# Design review: a 67-residue minibinder against a Shewanella DUF1904 protein

The target is a DUF1904 domain-containing protein from Shewanella.

Target sequence: MPHIRVSGIPEAAVATLSIDLLKALADICQAKPESFILDWINSNSYRDGDQIKDIAQVEVLWFPKDPETHHRAQTVIREALLKVYPGLKHVIVMFRELEPSTYYKDGQHY

Starting binder sequence: SEEEEDEEYLREKYEELREKFLRAMRRKIPDPEALEAAFEEFFREFREQYLRAQREERRRRRAGASQ

The two are predicted to dock like this:
């Protein structure tokens, strides 16, 4: 079950993003959109005393994928973010690999 | 013109984003008047973001064309 965590943009933008993003990612993964969870992360980012307001950070936690799937997913994520928040200077997408034997859903691991 | 292109894009995005925003936010903001007001504020920020991004992109393209 993929987990997508977005910070650096307003909650309303993430909520709006959710209408189409998960379907697009599910198509890439040949999965159902209902297998995805999208979280808005309320955070404040800083650099040298100044608050950063033009960088979106996306963390994607999922089971192992090949490099082509990573590239396609980050392209879809980046394009979707810019459609709801076009003033971003940077869009950062990070992929974190989940180990099936340590991921539990309803008391069972994969 | 660049101005006309931007306004045409923004007009189309207004309707698209409105539909999606209202679908996503109606349960968090159940009052219809408050929901519409929240969308208008969201779109005002979107418009500012878009126009700023367009000015930067056009400036970058002109600088790159000089090289």
């Amino acid at each position: 079950m993929p987990h997508i965590r977005v910070s650096g943009i307003p909650e309303a933008a993430v909520a709006t993003l959710s209408i189409d993003l998960l379907k697009a990612l599910a198509d890439i993964c040949q999965a159902k959109p209902e297998s995805f969870i999208l979280d808005w992360i309320n955070s404040n980012s800083y650099r040298d005393g100044d608050q950063i307001k033009d960088i979106a950070q996306v963390e994607v936690l999922w089971f192992p994928k090949d490099p082509e799937t990573h590239h396609r997913a980050q392209t879809v994520i980046r394009e979707a973010l810019l459609k709801v928040y076009p003033g971003l200077k940077h869009v950062i997408v990070m992929f974190r690999e989940l180990e099936p034997s340590t991921y539990y859903k309803d008391g069972q691991h994969y | 013109s660049e101005e006309e292109e931007d306004e045409e894009y923004l007009r189309e995005k207004y309707e698209e984003l409105r539909e999606k925003f209202l679908r996503a936010m109606r349960r968090k903001i159940p009052d219809p008047e408050a929901l519409e007001a929240a969308f208008e504020e969201f779109f005002r920020e979107f418009r500012e973001q878009y126009l700023r991004a367009q000015r930067e992109e056009r400036r970058r393209r002109r600088a790159g064309a000089s090289q």

No binding was measured for anything described here; every structure and every effect is a computed prediction.

## Trial 1: Gln49Leu

The starting binder served as the first working design, meaning the best design so far. With Gln49Leu, its complex with the target was predicted to form less readily, so the mutation was not kept.

Gln49 is on the binder's second helix. It lay against Tyr85, Pro86 and Gly87 in a loop of the target, and its side chain hydrogen-bonded to the backbone of Gly87. The model of the Leu49 variant was too uncertain to show what replaced those contacts. A likely reason for the loss is that leucine, being purely hydrophobic, cannot make the hydrogen bond that glutamine made.

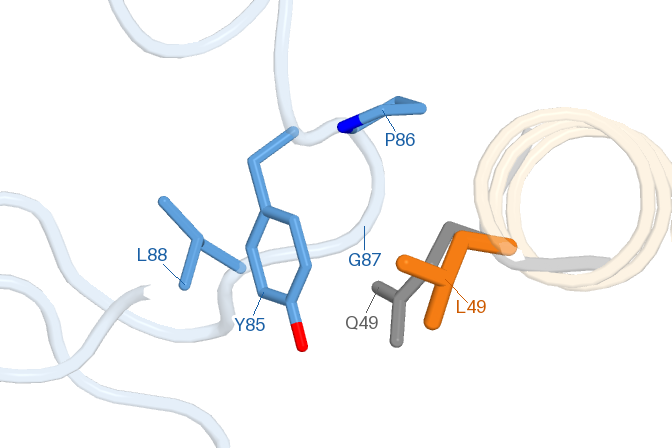
Close-up of Gln49Leu, with the old side chain in gray, the new one in orange and target residues Tyr85, Pro86, Gly87 and Leu88 in blue. In every panel, a dashed line is a polar contact in that particular model; the text goes by what most predictions agree on, which may be fewer bonds.

## Trial 2: Ala24Tyr

In terms of predicted binding, Ala24Tyr was a large step backward from the working design, which stayed as it was.

Ala24 sits on the binder's first helix, where its small side chain rested on Ala15 and Ile19 of a target helix. No trustworthy placement came out of the modelling for Tyr24, so its contacts cannot be read. Size offers the simplest inference: tyrosine is far bulkier than alanine, and a position already close to the target may have no room for it.

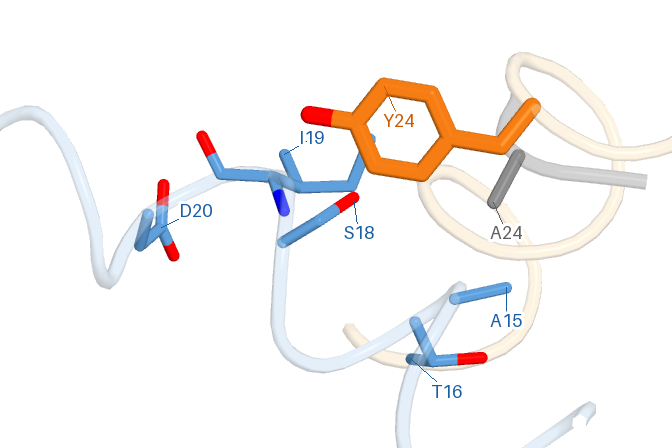
Close-up of Ala24Tyr laid onto the earlier design's pose, near target residues Ala15, Thr16, Ser18, Ile19 and Asp20.

## Trial 3: Ala53Arg

Ala53Arg appeared beneficial to binding in the predictions, by a plain margin, and was carried forward into the working design.

Position 53 is on the binder's second helix, one turn beyond Gln49. Alanine there only grazed the target's Pro86. The arginine side chain lay against Pro86 and was modelled hydrogen-bonding to the backbone of both Pro86 and Leu88. The gain probably reflects reach: a long, polar side chain could use a stretch of target loop that alanine was too short to engage.

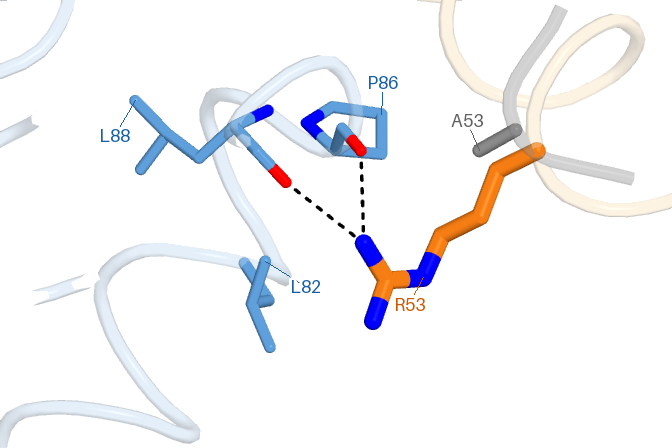
Close-up of Ala53Arg beside target residues Leu82, Pro86 and Leu88.

## Trial 4: Ala24Gly + Arg55Ala

Predicted affinity class for Ala24Gly + Arg55Ala: unaltered. The pair ranked about level with the working design and was not adopted.

At position 24, on the first helix, the alanine had been resting on the target's Ala15; glycine, with no side chain to speak of, made only fleeting contact with Ala15 and Ile19. Arg55, on the second helix, had no lasting contact with the target, and neither did Ala55. Elsewhere, the binder's Met25 settled against Ala15. That new contact may have made up for the one thinned out at position 24, though the two mutations were not separated here.

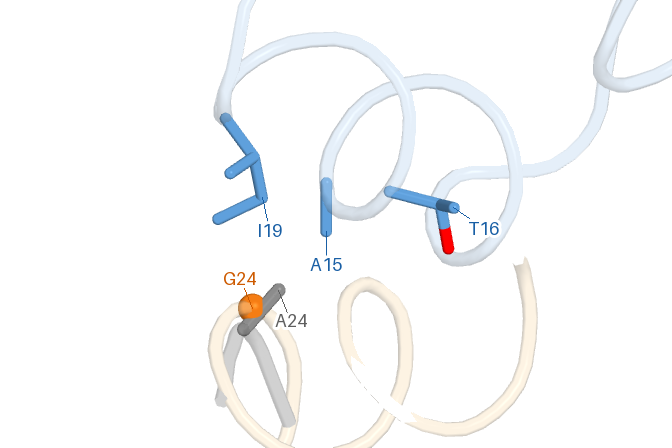
Close-up of Ala24Gly, with target residues Ala15, Thr16 and Ile19.

## Trial 5: Lys13Met + Glu48Arg

Swapping in Lys13Met + Glu48Arg left the binder plainly stronger by prediction, and both mutations joined the working design.

Lys13, on the first helix, had made only slight contact with Lys83 of the target. Met13 lay firmly against that same lysine. Removing one of two like charges and offering a flexible hydrophobic chain in its place is a plausible source of the gain. Position 48, on the second helix, had no lasting target contact as either glutamate or arginine. Its share is therefore unknown, and because the mutations arrived together, neither can be given the credit.

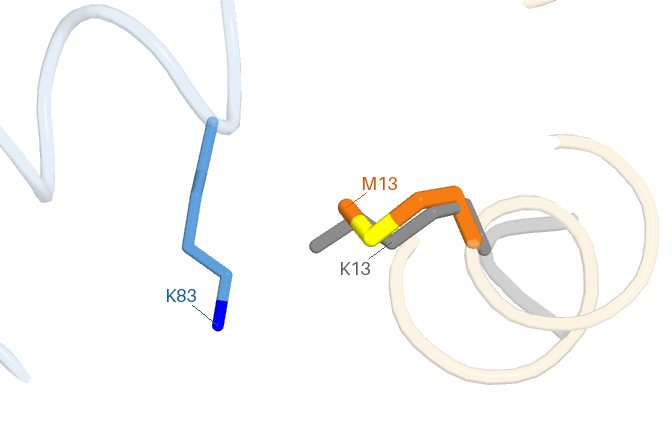
Close-up of Lys13Met next to the target's Lys83.

## Trial 6: Met13Phe + Phe46Met

Model output for Met13Phe + Phe46Met: severely impaired binding to the target. The working design kept Met13 and Phe46.

On the first helix, Phe13 still lay against the target's Lys83, much as methionine had. On the second helix, Phe46 had rested on Val84 and Pro86, whereas Met46 touched Tyr85 and Pro86 and gave up Val84. The binder's Gln49 also lost a hydrogen bond to Tyr85. The contacts changed more at position 46, which hints that losing the aromatic ring there mattered, but the pair cannot be pulled apart.

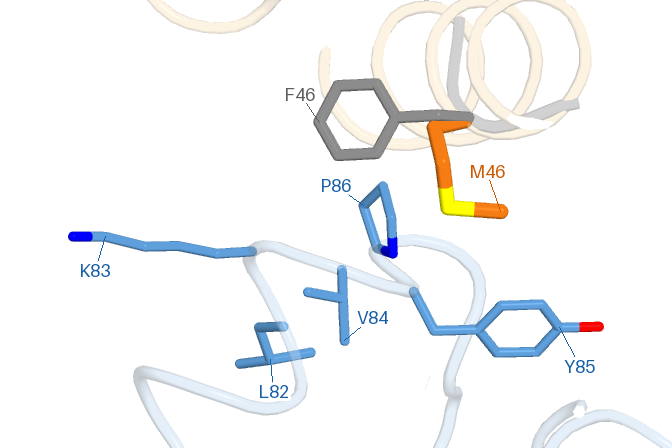
Close-up of Phe46Met, surrounded by target residues Leu82, Lys83, Val84, Tyr85 and Pro86.

## Trial 7: Phe42Trp + Gln49Glu

With Phe42Trp + Gln49Glu, the complex was predicted to form far less readily, and the working design was left alone.

Both positions are on the second helix. Phe42 had packed against Ala12 and Ala13 of the target; the larger Trp42 sat on Ala13 and Val84 instead. Gln49 had hydrogen-bonded to Tyr85 and to the backbone of Gly87, while Glu49 kept only packing against Pro86 and Gly87. Arg52 of the binder picked up a hydrogen bond to the Gly87 backbone, but Arg53 lost its own to the Pro86 backbone. The missing hydrogen bonds of Gln49 probably contributed, in keeping with the predicted loss for Gln49Leu alone. How much the tryptophan added is unclear.

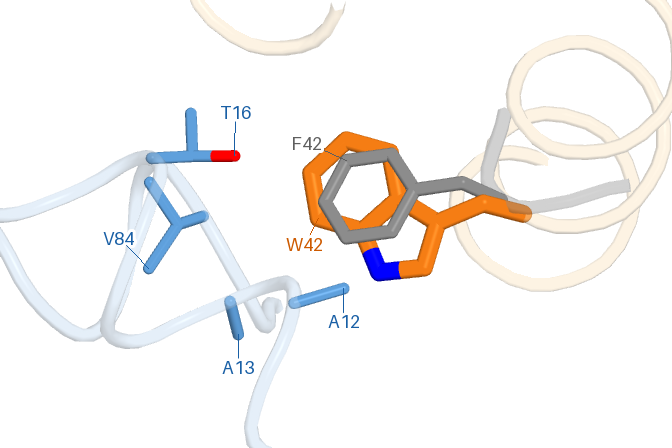
Close-up of Phe42Trp among target residues Ala12, Ala13, Thr16 and Val84.

## Trial 8: Tyr50Leu

As far as predicted binding goes, Tyr50Leu was a large step backward from the working design, and tyrosine was retained.

Tyr50, on the second helix, lay against the target's Pro86, and so did Leu50. The surroundings changed more. The binder's Glu45 gained packing and a hydrogen bond with Tyr85, and Gln49 paired with Gly87 backbone to backbone. Against that, Gln49 and Arg53 lost their side-chain hydrogen bonds to the backbones of Gly87 and Pro86, and Met25 left Ala12. One likely factor is that an aromatic ring offers proline a broad, flat face that leucine cannot.

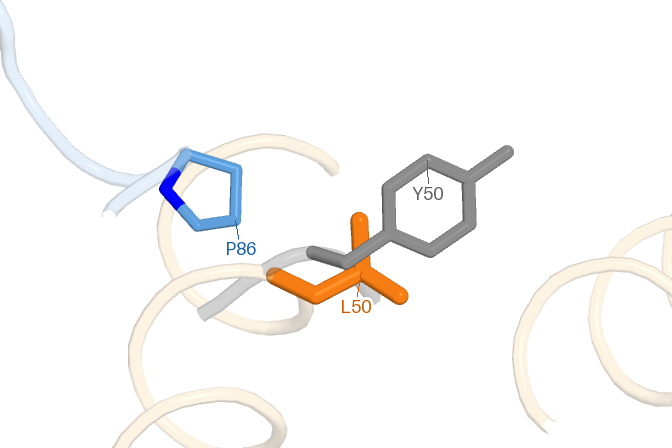
Close-up of Tyr50Leu against the target's Pro86.

## Trial 9: Ala24Gly

Ala24Gly, now tried alone, appeared inconsequential for binding in the predictions. The working design stayed unchanged.

The alanine rested on the target's Ala15 and Ile19, and glycine again did little more than brush them. Other first-helix residues of the binder moved in: Phe21 onto Ala12, Met25 onto Ala15 and Lys28 onto Glu11. These contacts may have offset the lost methyl group. Together with the poor prediction for tyrosine, the result suggests that position 24 needs to be small more than it needs to be alanine.

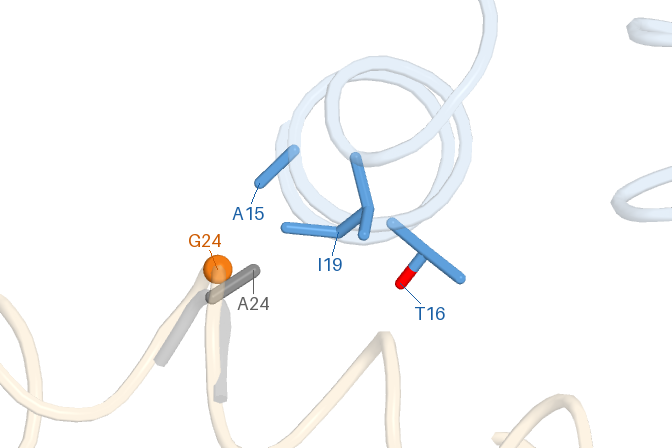
Close-up of Ala24Gly in the later working design, with target residues Ala15, Thr16 and Ile19.

## Trial 10: Glu19Pro + Phe42Tyr

Predicted affinity class for Glu19Pro + Phe42Tyr: improved, by a plain margin. Both mutations were carried forward.

Position 19, on the first helix, had no lasting contact with the target before or after. On the second helix, Phe42 had packed on Ala12 and Ala13. Tyr42 kept Ala13, gave up Ala12, and made a side-chain hydrogen bond to the backbone of Val84. In the same model, Phe21 settled on Ala12 and Lys28 on Glu11, while Arg53 lost its hydrogen bonds to the backbones of Pro86 and Leu88. Tyrosine's hydroxyl, which phenylalanine lacks, offers a reasonable explanation, but the proline was never tested apart from it.

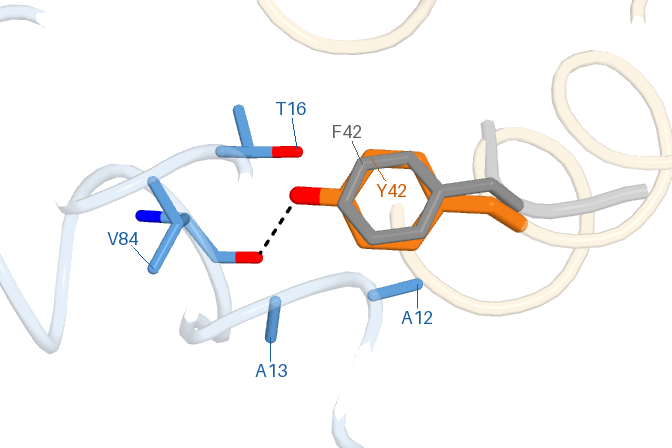
Close-up of Phe42Tyr near target residues Ala12, Ala13, Thr16 and Val84.

## Trial 11: Lys20Tyr

Swapping in Lys20Tyr left the binder much weaker by prediction, so Lys20 stayed in the working design.

Lys20, on the first helix, packed on the target's Ile19 and formed a salt bridge with Asp20. Tyr20 touched both residues and hydrogen-bonded to Asp20. The binder's Glu16 also moved out of its unfavorable closeness to Asp20. None of this was enough in the predictions, perhaps because tyrosine is neutral and cannot replace a positive charge facing an aspartate.

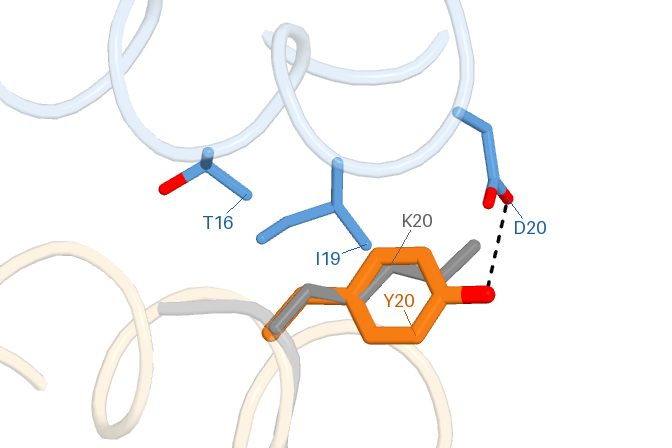
Close-up of Lys20Tyr by target residues Thr16, Ile19 and Asp20.

## Trial 12: Lys20Glu + Arg53Val

Model output for Lys20Glu + Arg53Val: severely impaired binding to the target. Neither mutation was kept.

Glu20 still packed on the target's Ile19, but its negative charge now sat close to that of Asp20. It did form a salt bridge with Lys83, and the binder's Glu16 packed on that lysine too. On the second helix, Arg53 had lain against Pro86, while the shorter Val53 only skimmed Pro86 and Gly87. Repulsion between Glu20 and Asp20 probably accounts for part of the loss, with the share owed to Val53 left open.

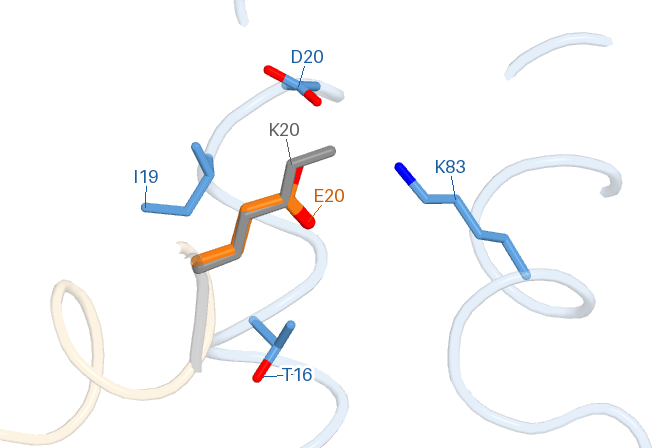
Close-up of Lys20Glu, with target residues Thr16, Ile19, Asp20 and Lys83.

## Trial 13: Lys28Phe + Arg53Val

With Lys28Phe + Arg53Val, the complex was predicted to form less readily, a plain loss, and the working design was kept.

Lys28, near the end of the first helix, had packed on the target's Glu11 and formed a salt bridge with it. Phe28 found no lasting contact. At position 53, valine again only skimmed Pro86 and Gly87 where arginine had rested on Pro86. An uncharged ring cannot pair with Glu11, which may explain some of the loss, but the valine came along with it and the two effects cannot be divided.

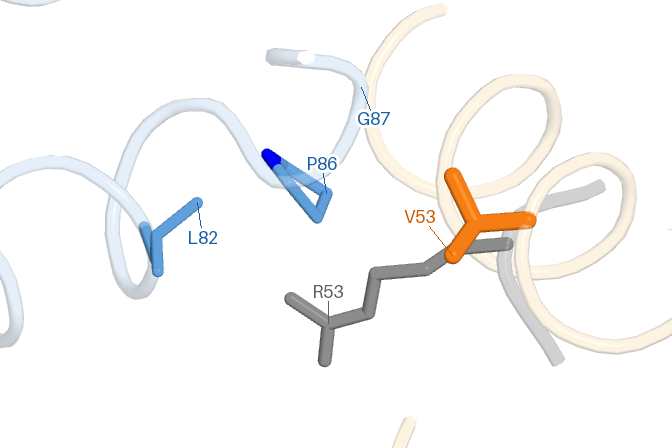
Close-up of Arg53Val near target residues Leu82, Pro86 and Gly87.

## Trial 14: Phe21Met + Glu56Asp

In terms of predicted binding, Phe21Met + Glu56Asp was neither a gain nor a loss relative to the working design, which did not change.

Met21, on the first helix, packed on the target's Ala12 just as Phe21 had. Position 56, on the second helix, had no lasting target contact with either acid. Nearby, the binder's Met25 shifted from Ala12 to Glu11 and Ala15, and Tyr42 closed onto Ala12. Both residues at position 21 are sizeable and hydrophobic, which probably suits the small alanine surface equally well.

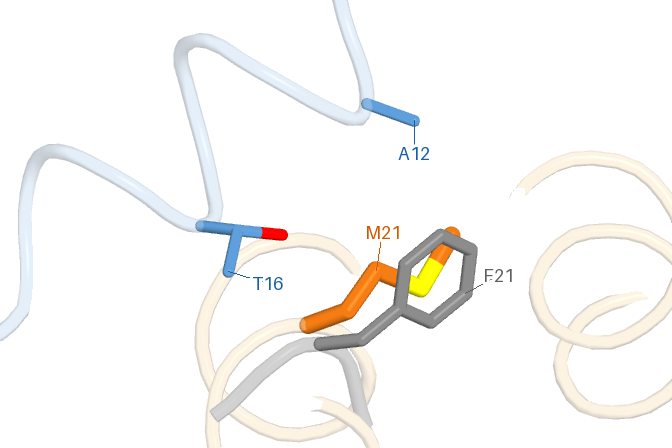
Close-up of Phe21Met over target residues Ala12 and Thr16.

## Trial 15: Arg23Leu

Arg23Leu appeared inconsequential for binding in the predictions, and arginine stayed.

Arg23, on the first helix, lay against the target's Ile19, and Leu23 did the same. Arginine made no charged or hydrogen-bonded contact with the target here, so there was probably little for leucine to lose.

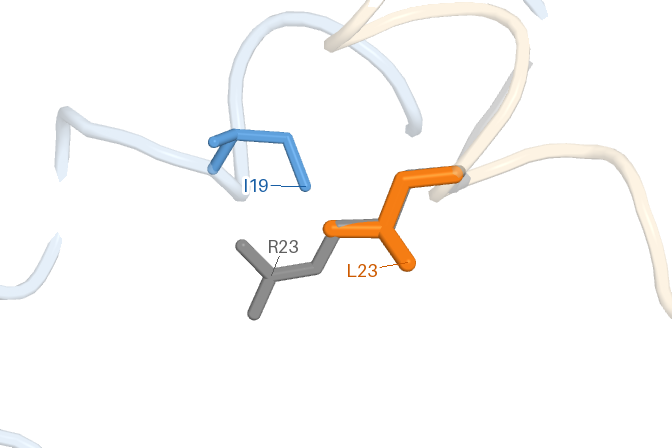
Close-up of Arg23Leu against the target's Ile19.

## Trial 16: Glu16Asp

Predicted affinity class for Glu16Asp: unaltered. Glu16 remained in the working design.

Glu16, on the first helix, had a mixed role: it formed a salt bridge with the target's Lys83 but also sat near the like-charged Asp20. The shorter Asp16 made no lasting contact with either. Losing an attraction and a repulsion together may have roughly balanced out.

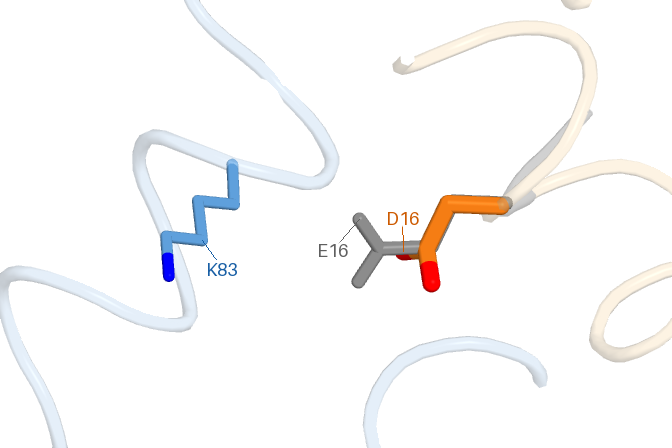
Close-up of Glu16Asp near the target's Lys83.

## Trial 17: Phe46Arg

Swapping in Phe46Arg left the binder much weaker by prediction, and Phe46 was retained.

Phe46, on the second helix, packed on Val84 and Pro86. Arg46 lay on Tyr85 and Pro86 instead, losing Val84, as Met46 had in the earlier paired trial. Phe21, Lys28 and Arg53 of the binder also lost their packing on Ala12, Glu11 and Pro86. A charged side chain is probably a poor substitute for an aromatic ring beside hydrophobic Val84.

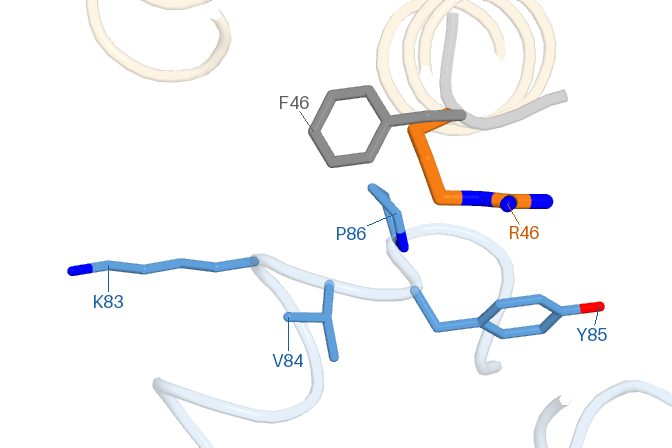
Close-up of Phe46Arg amid target residues Lys83, Val84, Tyr85 and Pro86.

## The best design

The overall best was the working design as it stood after Glu19Pro + Phe42Tyr. It differs from the starting binder by Lys13Met, Glu19Pro, Phe42Tyr, Glu48Arg and Ala53Arg, and was predicted to bind far better.

Best binder sequence: SEEEEDEEYLREMYEELRPKFLRAMRRKIPDPEALEAAFEEYFREFRRQYLRRQREERRRRRAGASQ

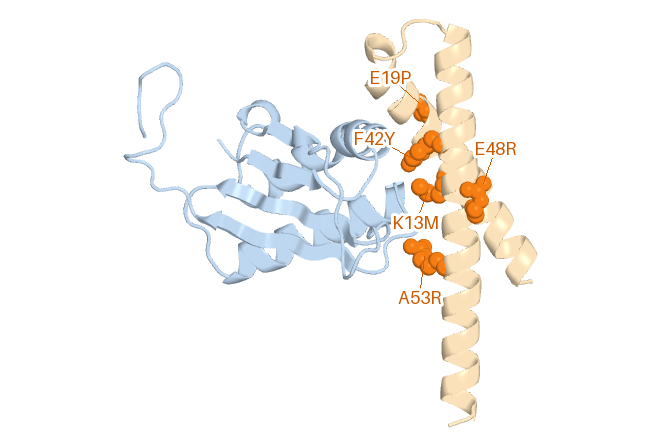
The whole complex of the best design, with the target in pale blue, the binder in pale orange and the side chains changed from the start shown as orange spheres.

## What this target wants from a binder

The predictions favor a second helix that holds the target's Val84–Gly87 stretch with aromatic and hydrogen-bonding side chains. Position 46 wants phenylalanine: arginine was predicted to be far worse, and methionine fell in a pair. Position 50 wants tyrosine on Pro86 rather than leucine. Position 49 wants glutamine, which can both pack and hydrogen-bond; leucine lost out alone, and glutamate did so alongside another mutation. At position 42, tyrosine looks best, though its gain came together with Glu19Pro. Arginine at position 53 helped by itself, while valine there appeared only in losing pairs.

The first helix is favored when its charges complement the target's. Position 20 should keep its lysine opposite Asp20, since tyrosine was predicted to do much worse and glutamate did so in a pair. Lysine at position 28 suits Glu11, with less certainty. Position 13 seems better as methionine than as lysine beside Lys83, although that evidence also comes from a pair.

Position 24 should stay small: alanine and glycine were predicted to be equivalent, and tyrosine far worse. Positions 16, 21 and 23 gave more freedom, tolerating aspartate, methionine and leucine respectively, with the methionine tested only in a pair.

The things to avoid, on these predictions, are bulk at position 24, a negative charge facing Asp20, and the loss of aromatic rings from positions 46 and 50. A new contact is not enough by itself: several variants gained hydrogen bonds or packing and were still predicted to bind much less well.